# Side-chain replacements in a minibinder against a Vibrio YqcC-like protein

The target is a YqcC-like domain-containing protein from Vibrio.

Target sequence: MNTISKQMQKLLLSAQSRLEDAGLWEANMPSQEALSSLQPFAIDTLRPEQWLQWIFIPKMQQLITMNLTLPSGFEITPYFEQACGDDIRWYPVLDVLRQIDEVCA

Starting binder sequence: SRRERRLEGLGPEAARDERNAQRIRGIFVMYATGPPAFAEISAKYGEKLENAKSALEAVDIWAEFFEELRPQAGNEAAPRRFLEFLRRFANRRQ

All structures and binding changes described here are computed predictions, not experimental observations.

## Phe85Ser

The first design puts serine in place of Phe85, which extends from binder helix 5 to the target's Pro78, Tyr79 and Gln82. The replacement is expected to reduce affinity. The variant cannot be placed reliably on the target, perhaps because a small polar side chain leaves this surface uncovered. The starting binder remains the template, the best design so far and the basis for the next.

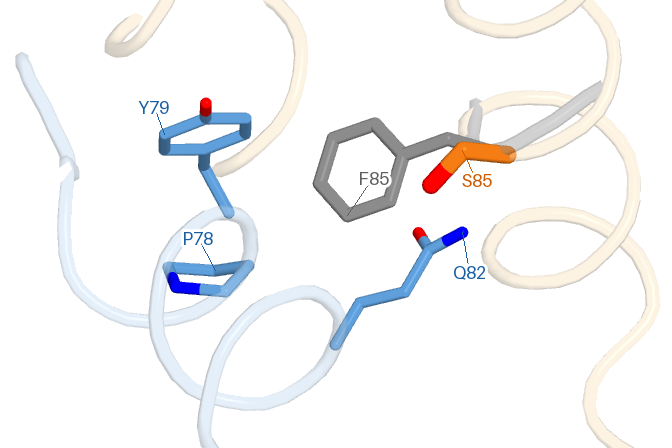
Phe85Ser laid onto the earlier pose, with the old side chain gray, the new one orange and target Pro78, Tyr79 and Gln82 blue. The close-ups each come from a single predicted structure, whose polar contacts are dashed; the text goes by what most predictions agree on, which may be fewer bonds.

## Met30Val

Met30, in binder helix 2, nestles among the target's Trp51, Phe56, Phe74 and Ile76. Valine here is expected to reduce affinity, so methionine stays. No dependable binding arrangement emerges. A short, branched side chain probably cannot reach into this hydrophobic cluster as flexible methionine does.

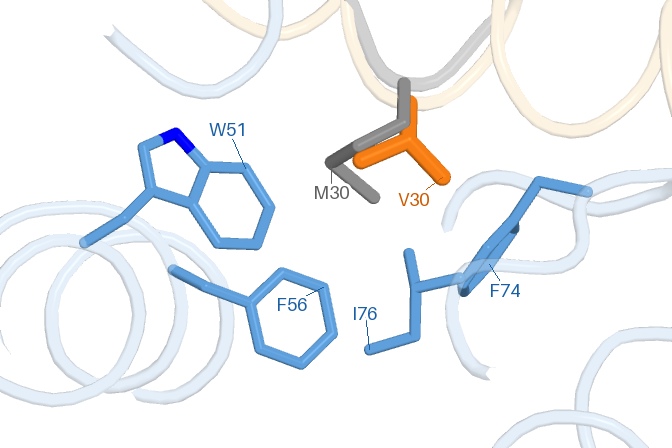
Met30Val with target Trp51, Phe56, Phe74 and Ile76.

## Phe82Leu

Leucine replaces Phe82 of binder helix 5, whose ring lies against the target's Pro40 and Phe41. Predicted affinity falls, and the template is unchanged. The binder's placement becomes uncertain. Leucine is still hydrophobic, so the size or flat face of the ring may be what matters.

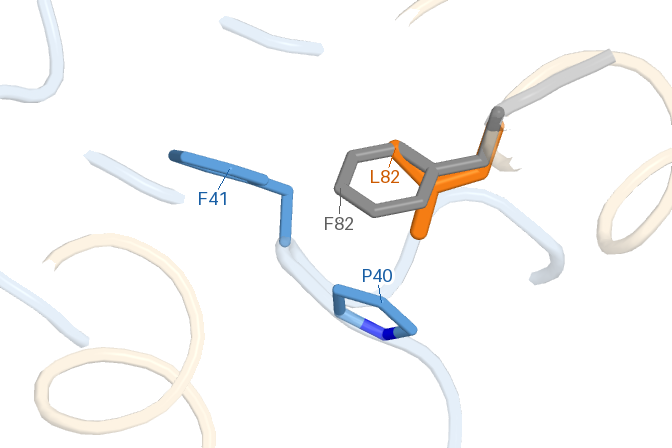
Phe82Leu beside target Pro40 and Phe41.

## Arg92Lys

Arg92, in the binder's C-terminal loop, only grazes the target's Glu81. Exchanging it for lysine is expected to leave affinity about the same. Lysine keeps the charge but finds no lasting partner, suggesting that the original contact adds little in this template. Arginine is retained.

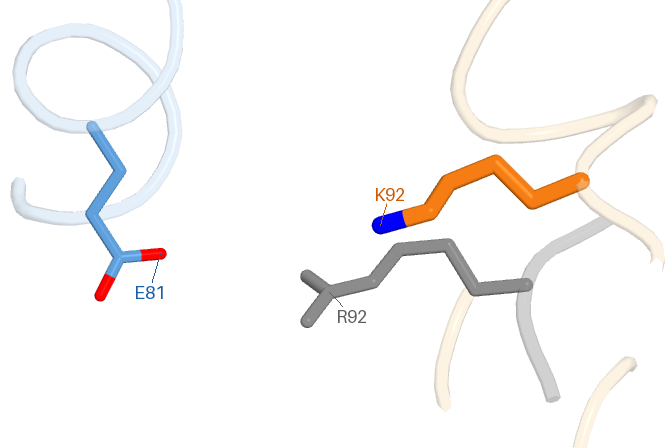
Arg92Lys near target Glu81.

## Phe38Trp

The binder's loop residue Phe38, which rests on the target's Leu38, becomes tryptophan. This design is expected to have reduced affinity and is set aside. Its modelled complex is too uncertain to explain why, though the larger ring may not fit.

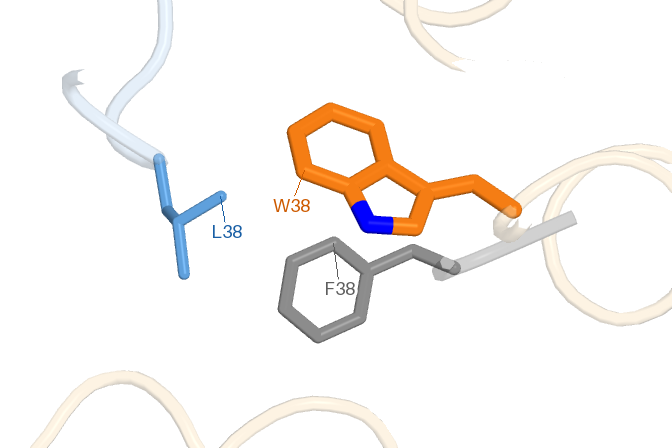
Phe38Trp next to target Leu38.

## Pro35Phe

Pro35, also in a binder loop, makes only glancing contact with the target's Leu38. Phenylalanine here is expected to enhance affinity greatly. The ring settles against that leucine, plausibly burying hydrophobic surface that proline leaves exposed. Contacts also shift elsewhere, with binder Arg23 reaching target Pro78 and binder Met30 losing target Phe56. This design becomes the template.

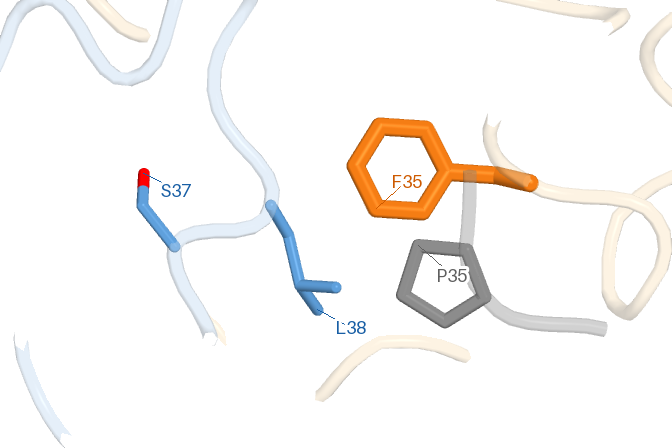
Pro35Phe with target Ser37 and Leu38.

## Phe85Ile

Binder Phe85, lying across the target's Pro78, Tyr79 and Gln82, now becomes isoleucine. Little change in affinity is predicted. Isoleucine loses Pro78 but still touches Tyr79 and Gln82. Taken with the serine result on the earlier template, this suggests that the position needs hydrophobic bulk more than an aromatic ring. The template keeps phenylalanine.

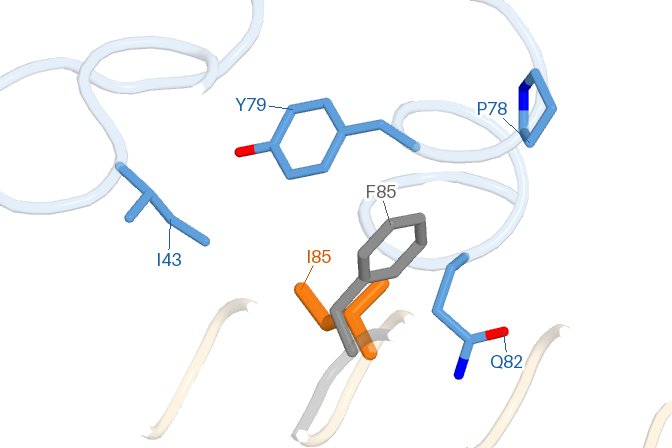
Phe85Ile with target Ile43, Pro78, Tyr79 and Gln82.

## Glu76Arg

Arginine reverses the charge of Glu76, a residue of binder helix 5 that brushes the target's Gln39. Expected affinity holds steady, and the replacement is not kept. Arginine merely skims target Leu38 and Gln39, so the position probably lies too near the edge for its charge to matter.

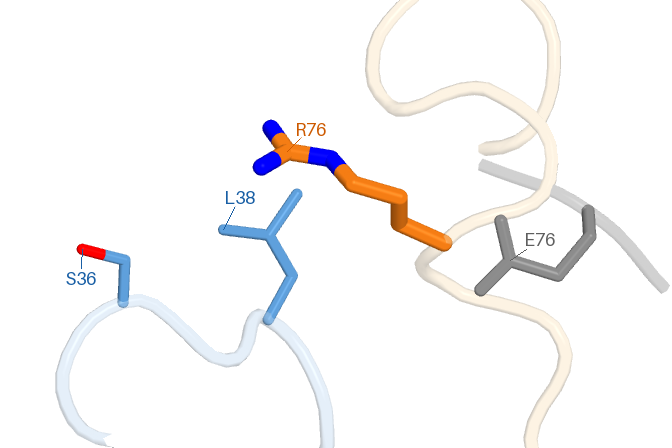
Glu76Arg near target Ser36 and Leu38, with the old binder laid onto the new pose.

## Gly26His

Gly26, in binder helix 2, forms a backbone-to-backbone hydrogen bond with the target's Glu75. With histidine here, predicted affinity is essentially unchanged. Packing against target Phe74 and Glu75 takes the place of that bond, while binder Arg23 stops leaning on Glu75. The gains and losses may cancel, and glycine stays.

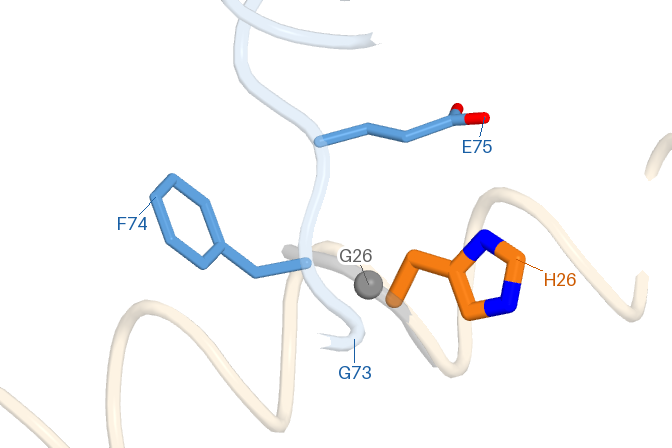
Gly26His alongside target Gly73, Phe74 and Glu75.

## Ile27Arg

Arginine replaces Ile27, which sits in binder helix 2 against the target's Phe41. This is expected to reduce affinity sharply, so isoleucine remains. No trustworthy complex is obtained. The likely problem is that a long, charged side chain is costly to bury in a hydrophobic contact.

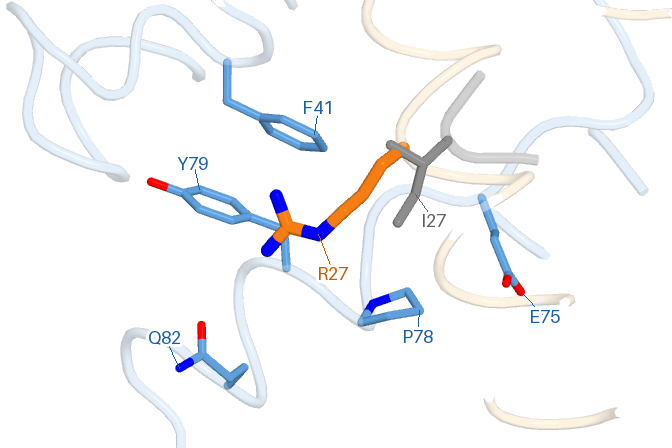
Ile27Arg with target Phe41, Glu75, Pro78, Tyr79 and Gln82.

## Thr33Phe

Thr33, further along binder helix 2, touches the target's Pro71. Changing it to phenylalanine is expected to enhance affinity. The ring keeps that contact and extends to Lys59 and Leu63 on a target helix, while binder Met30 shifts among its aromatic partners. Leucine, proline and the hydrocarbon stretch of lysine probably offer a nonpolar patch too wide for threonine to cover. The replacement joins the template.

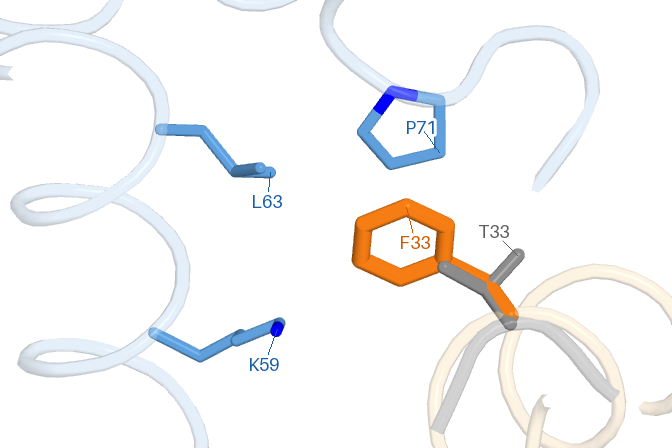
Thr33Phe with target Lys59, Leu63 and Pro71.

## Phe33Met

Methionine now replaces binder Phe33, which spans the target's Lys59, Leu63 and Pro71. A reduction in affinity is expected. Of those partners only Pro71 remains, supporting the idea that the broad ring helps by covering the whole patch. Phenylalanine is kept.

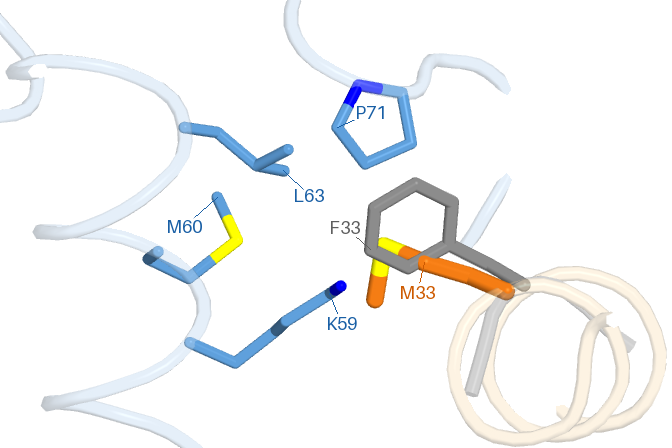
Phe33Met with target Lys59, Met60, Leu63 and Pro71.

## Phe35Leu

Binder Phe35, the loop residue covering the target's Leu38, becomes leucine. Predicted affinity drops. Like the original proline, leucine hardly reaches its partner, so hydrophobicity without sufficient reach appears inadequate. The template retains Phe35.

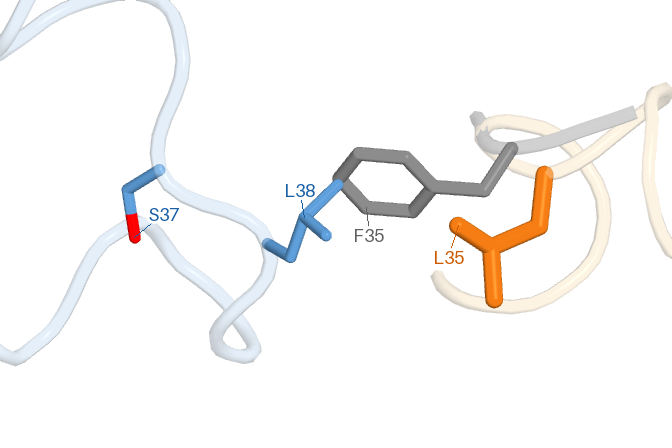
Phe35Leu beside target Ser37 and Leu38.

## Phe89Ile

Phe89, in binder helix 5, lies against the target's Pro78. Isoleucine in its place is expected to enhance affinity, and this design becomes the template. The Pro78 contact persists, while binder Arg19 gains a salt bridge to target Glu75 and binder Met30 regains contact with target Trp51. The smaller side chain may let the binder settle differently, but the local contact alone does not explain the gain.

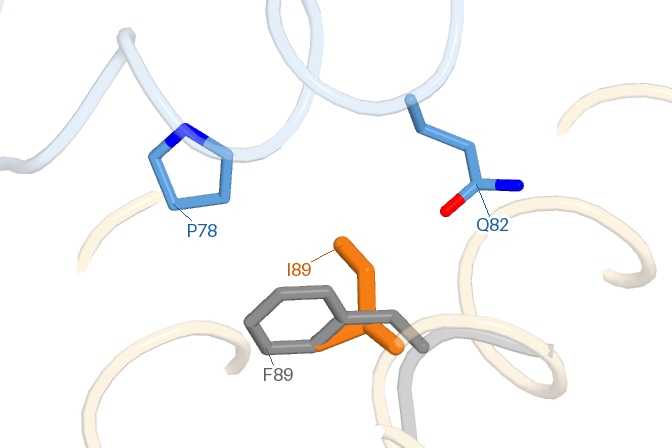
Phe89Ile with target Pro78 and Gln82.

## Tyr31Gly

Tyr31, in binder helix 2, hydrogen-bonds to the backbone of the target's Leu38 and leans on its Pro40. Glycine here is expected to reduce affinity severely. The hydrogen bond disappears, leaving only faint contact with target Pro40 and Phe41. Losing both ring and hydroxyl is the likely cause, and glycine may also destabilize the helix. Tyrosine stays.

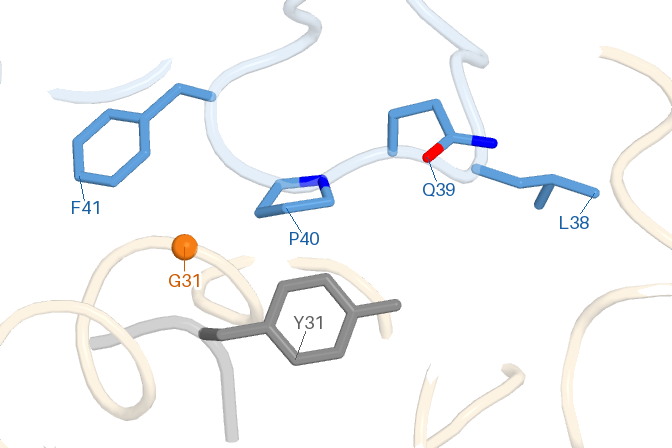
Tyr31Gly with target Leu38, Gln39, Pro40 and Phe41.

## Pro79Gln

Glutamine replaces Pro79, which meets the target's Gln39 from binder helix 5. Enhanced affinity is predicted. Glutamine preserves the contact and adds a hydrogen bond to Gln39, which proline's side chain cannot make. Binder Tyr31 and Ala73 also gain contacts with Gln39, so a closer fit around this target loop probably contributes. The replacement is carried forward.

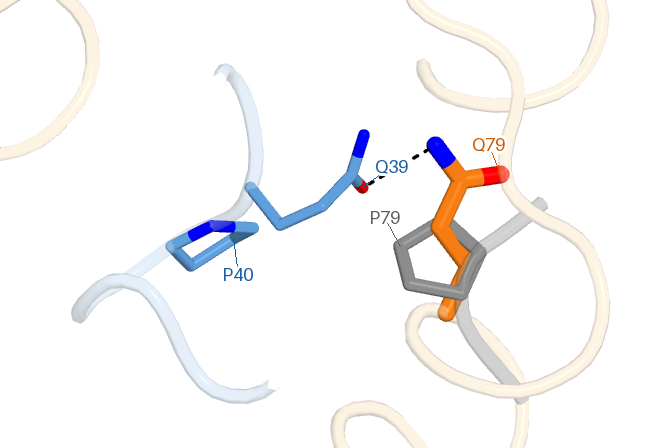
Pro79Gln next to target Gln39 and Pro40.

## Val29Leu

Val29 of binder helix 2, resting against the target's Gly73 and Phe74, becomes leucine. No appreciable change in affinity is expected. Leucine touches the same residues, so its extra carbon seems to add little, and the template keeps valine.

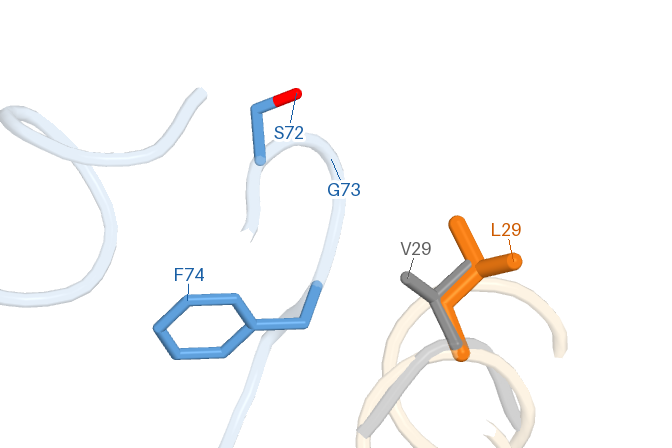
Val29Leu with target Ser72, Gly73 and Phe74.

## The final template and what the target wants

The best design of the series is Thr33Phe/Pro35Phe/Pro79Gln/Phe89Ile, a combination expected to enhance affinity greatly over the starting binder.

Final binder sequence: SRRERRLEGLGPEAARDERNAQRIRGIFVMYAFGFPAFAEISAKYGEKLENAKSALEAVDIWAEFFEELRPQAGNEAAQRRFLEFLRRIANRRQ

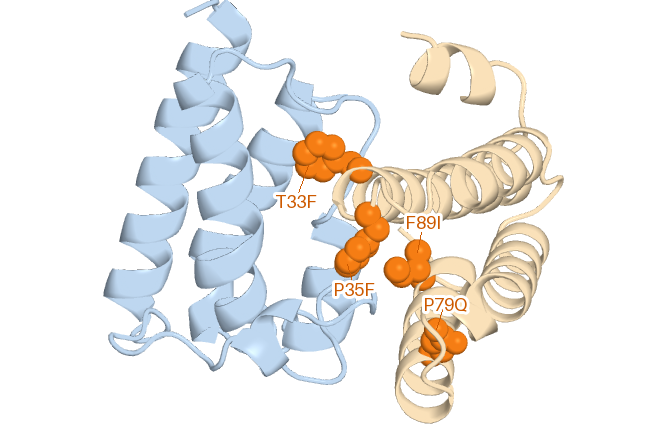
The whole final complex, with the target pale blue, the binder pale orange and the side chains that differ from the start as orange spheres.

The predictions favor a largely hydrophobic interface carried by binder helices 2 and 5. On helix 2, they favor methionine at 30 for the target's aromatic cluster and nonpolar isoleucine at 27 against target Phe41. Tyrosine at 31 supplies both a ring and a hydrogen bond to the target backbone. Phenylalanine is the preferred residue among those tried at 33, where it spans target Lys59, Leu63 and Pro71, and at loop positions 35 and 38.

On helix 5, the predictions favor phenylalanine at 82 against target Pro40 and Phe41, hydrophobic bulk at 85, and isoleucine over phenylalanine at 89. Glutamine at 79 offers a hydrogen bond to target Gln39. Binder Arg3 and Arg19 form modelled salt bridges with target Glu75, though no replacement tests their worth, while binder positions 26, 29, 76 and 92 tolerate the alternatives tried.

Above all, the predictions argue against arginine at binder position 27 and glycine at 31. They also disfavor serine at 85, valine at 30, and trading the rings at 33, 35 and 82 for smaller hydrophobic side chains. Bulk is no general remedy, as tryptophan at 38 and phenylalanine at 89 indicate: predicted affinity appears to depend on how well each side chain fits its own patch of the target.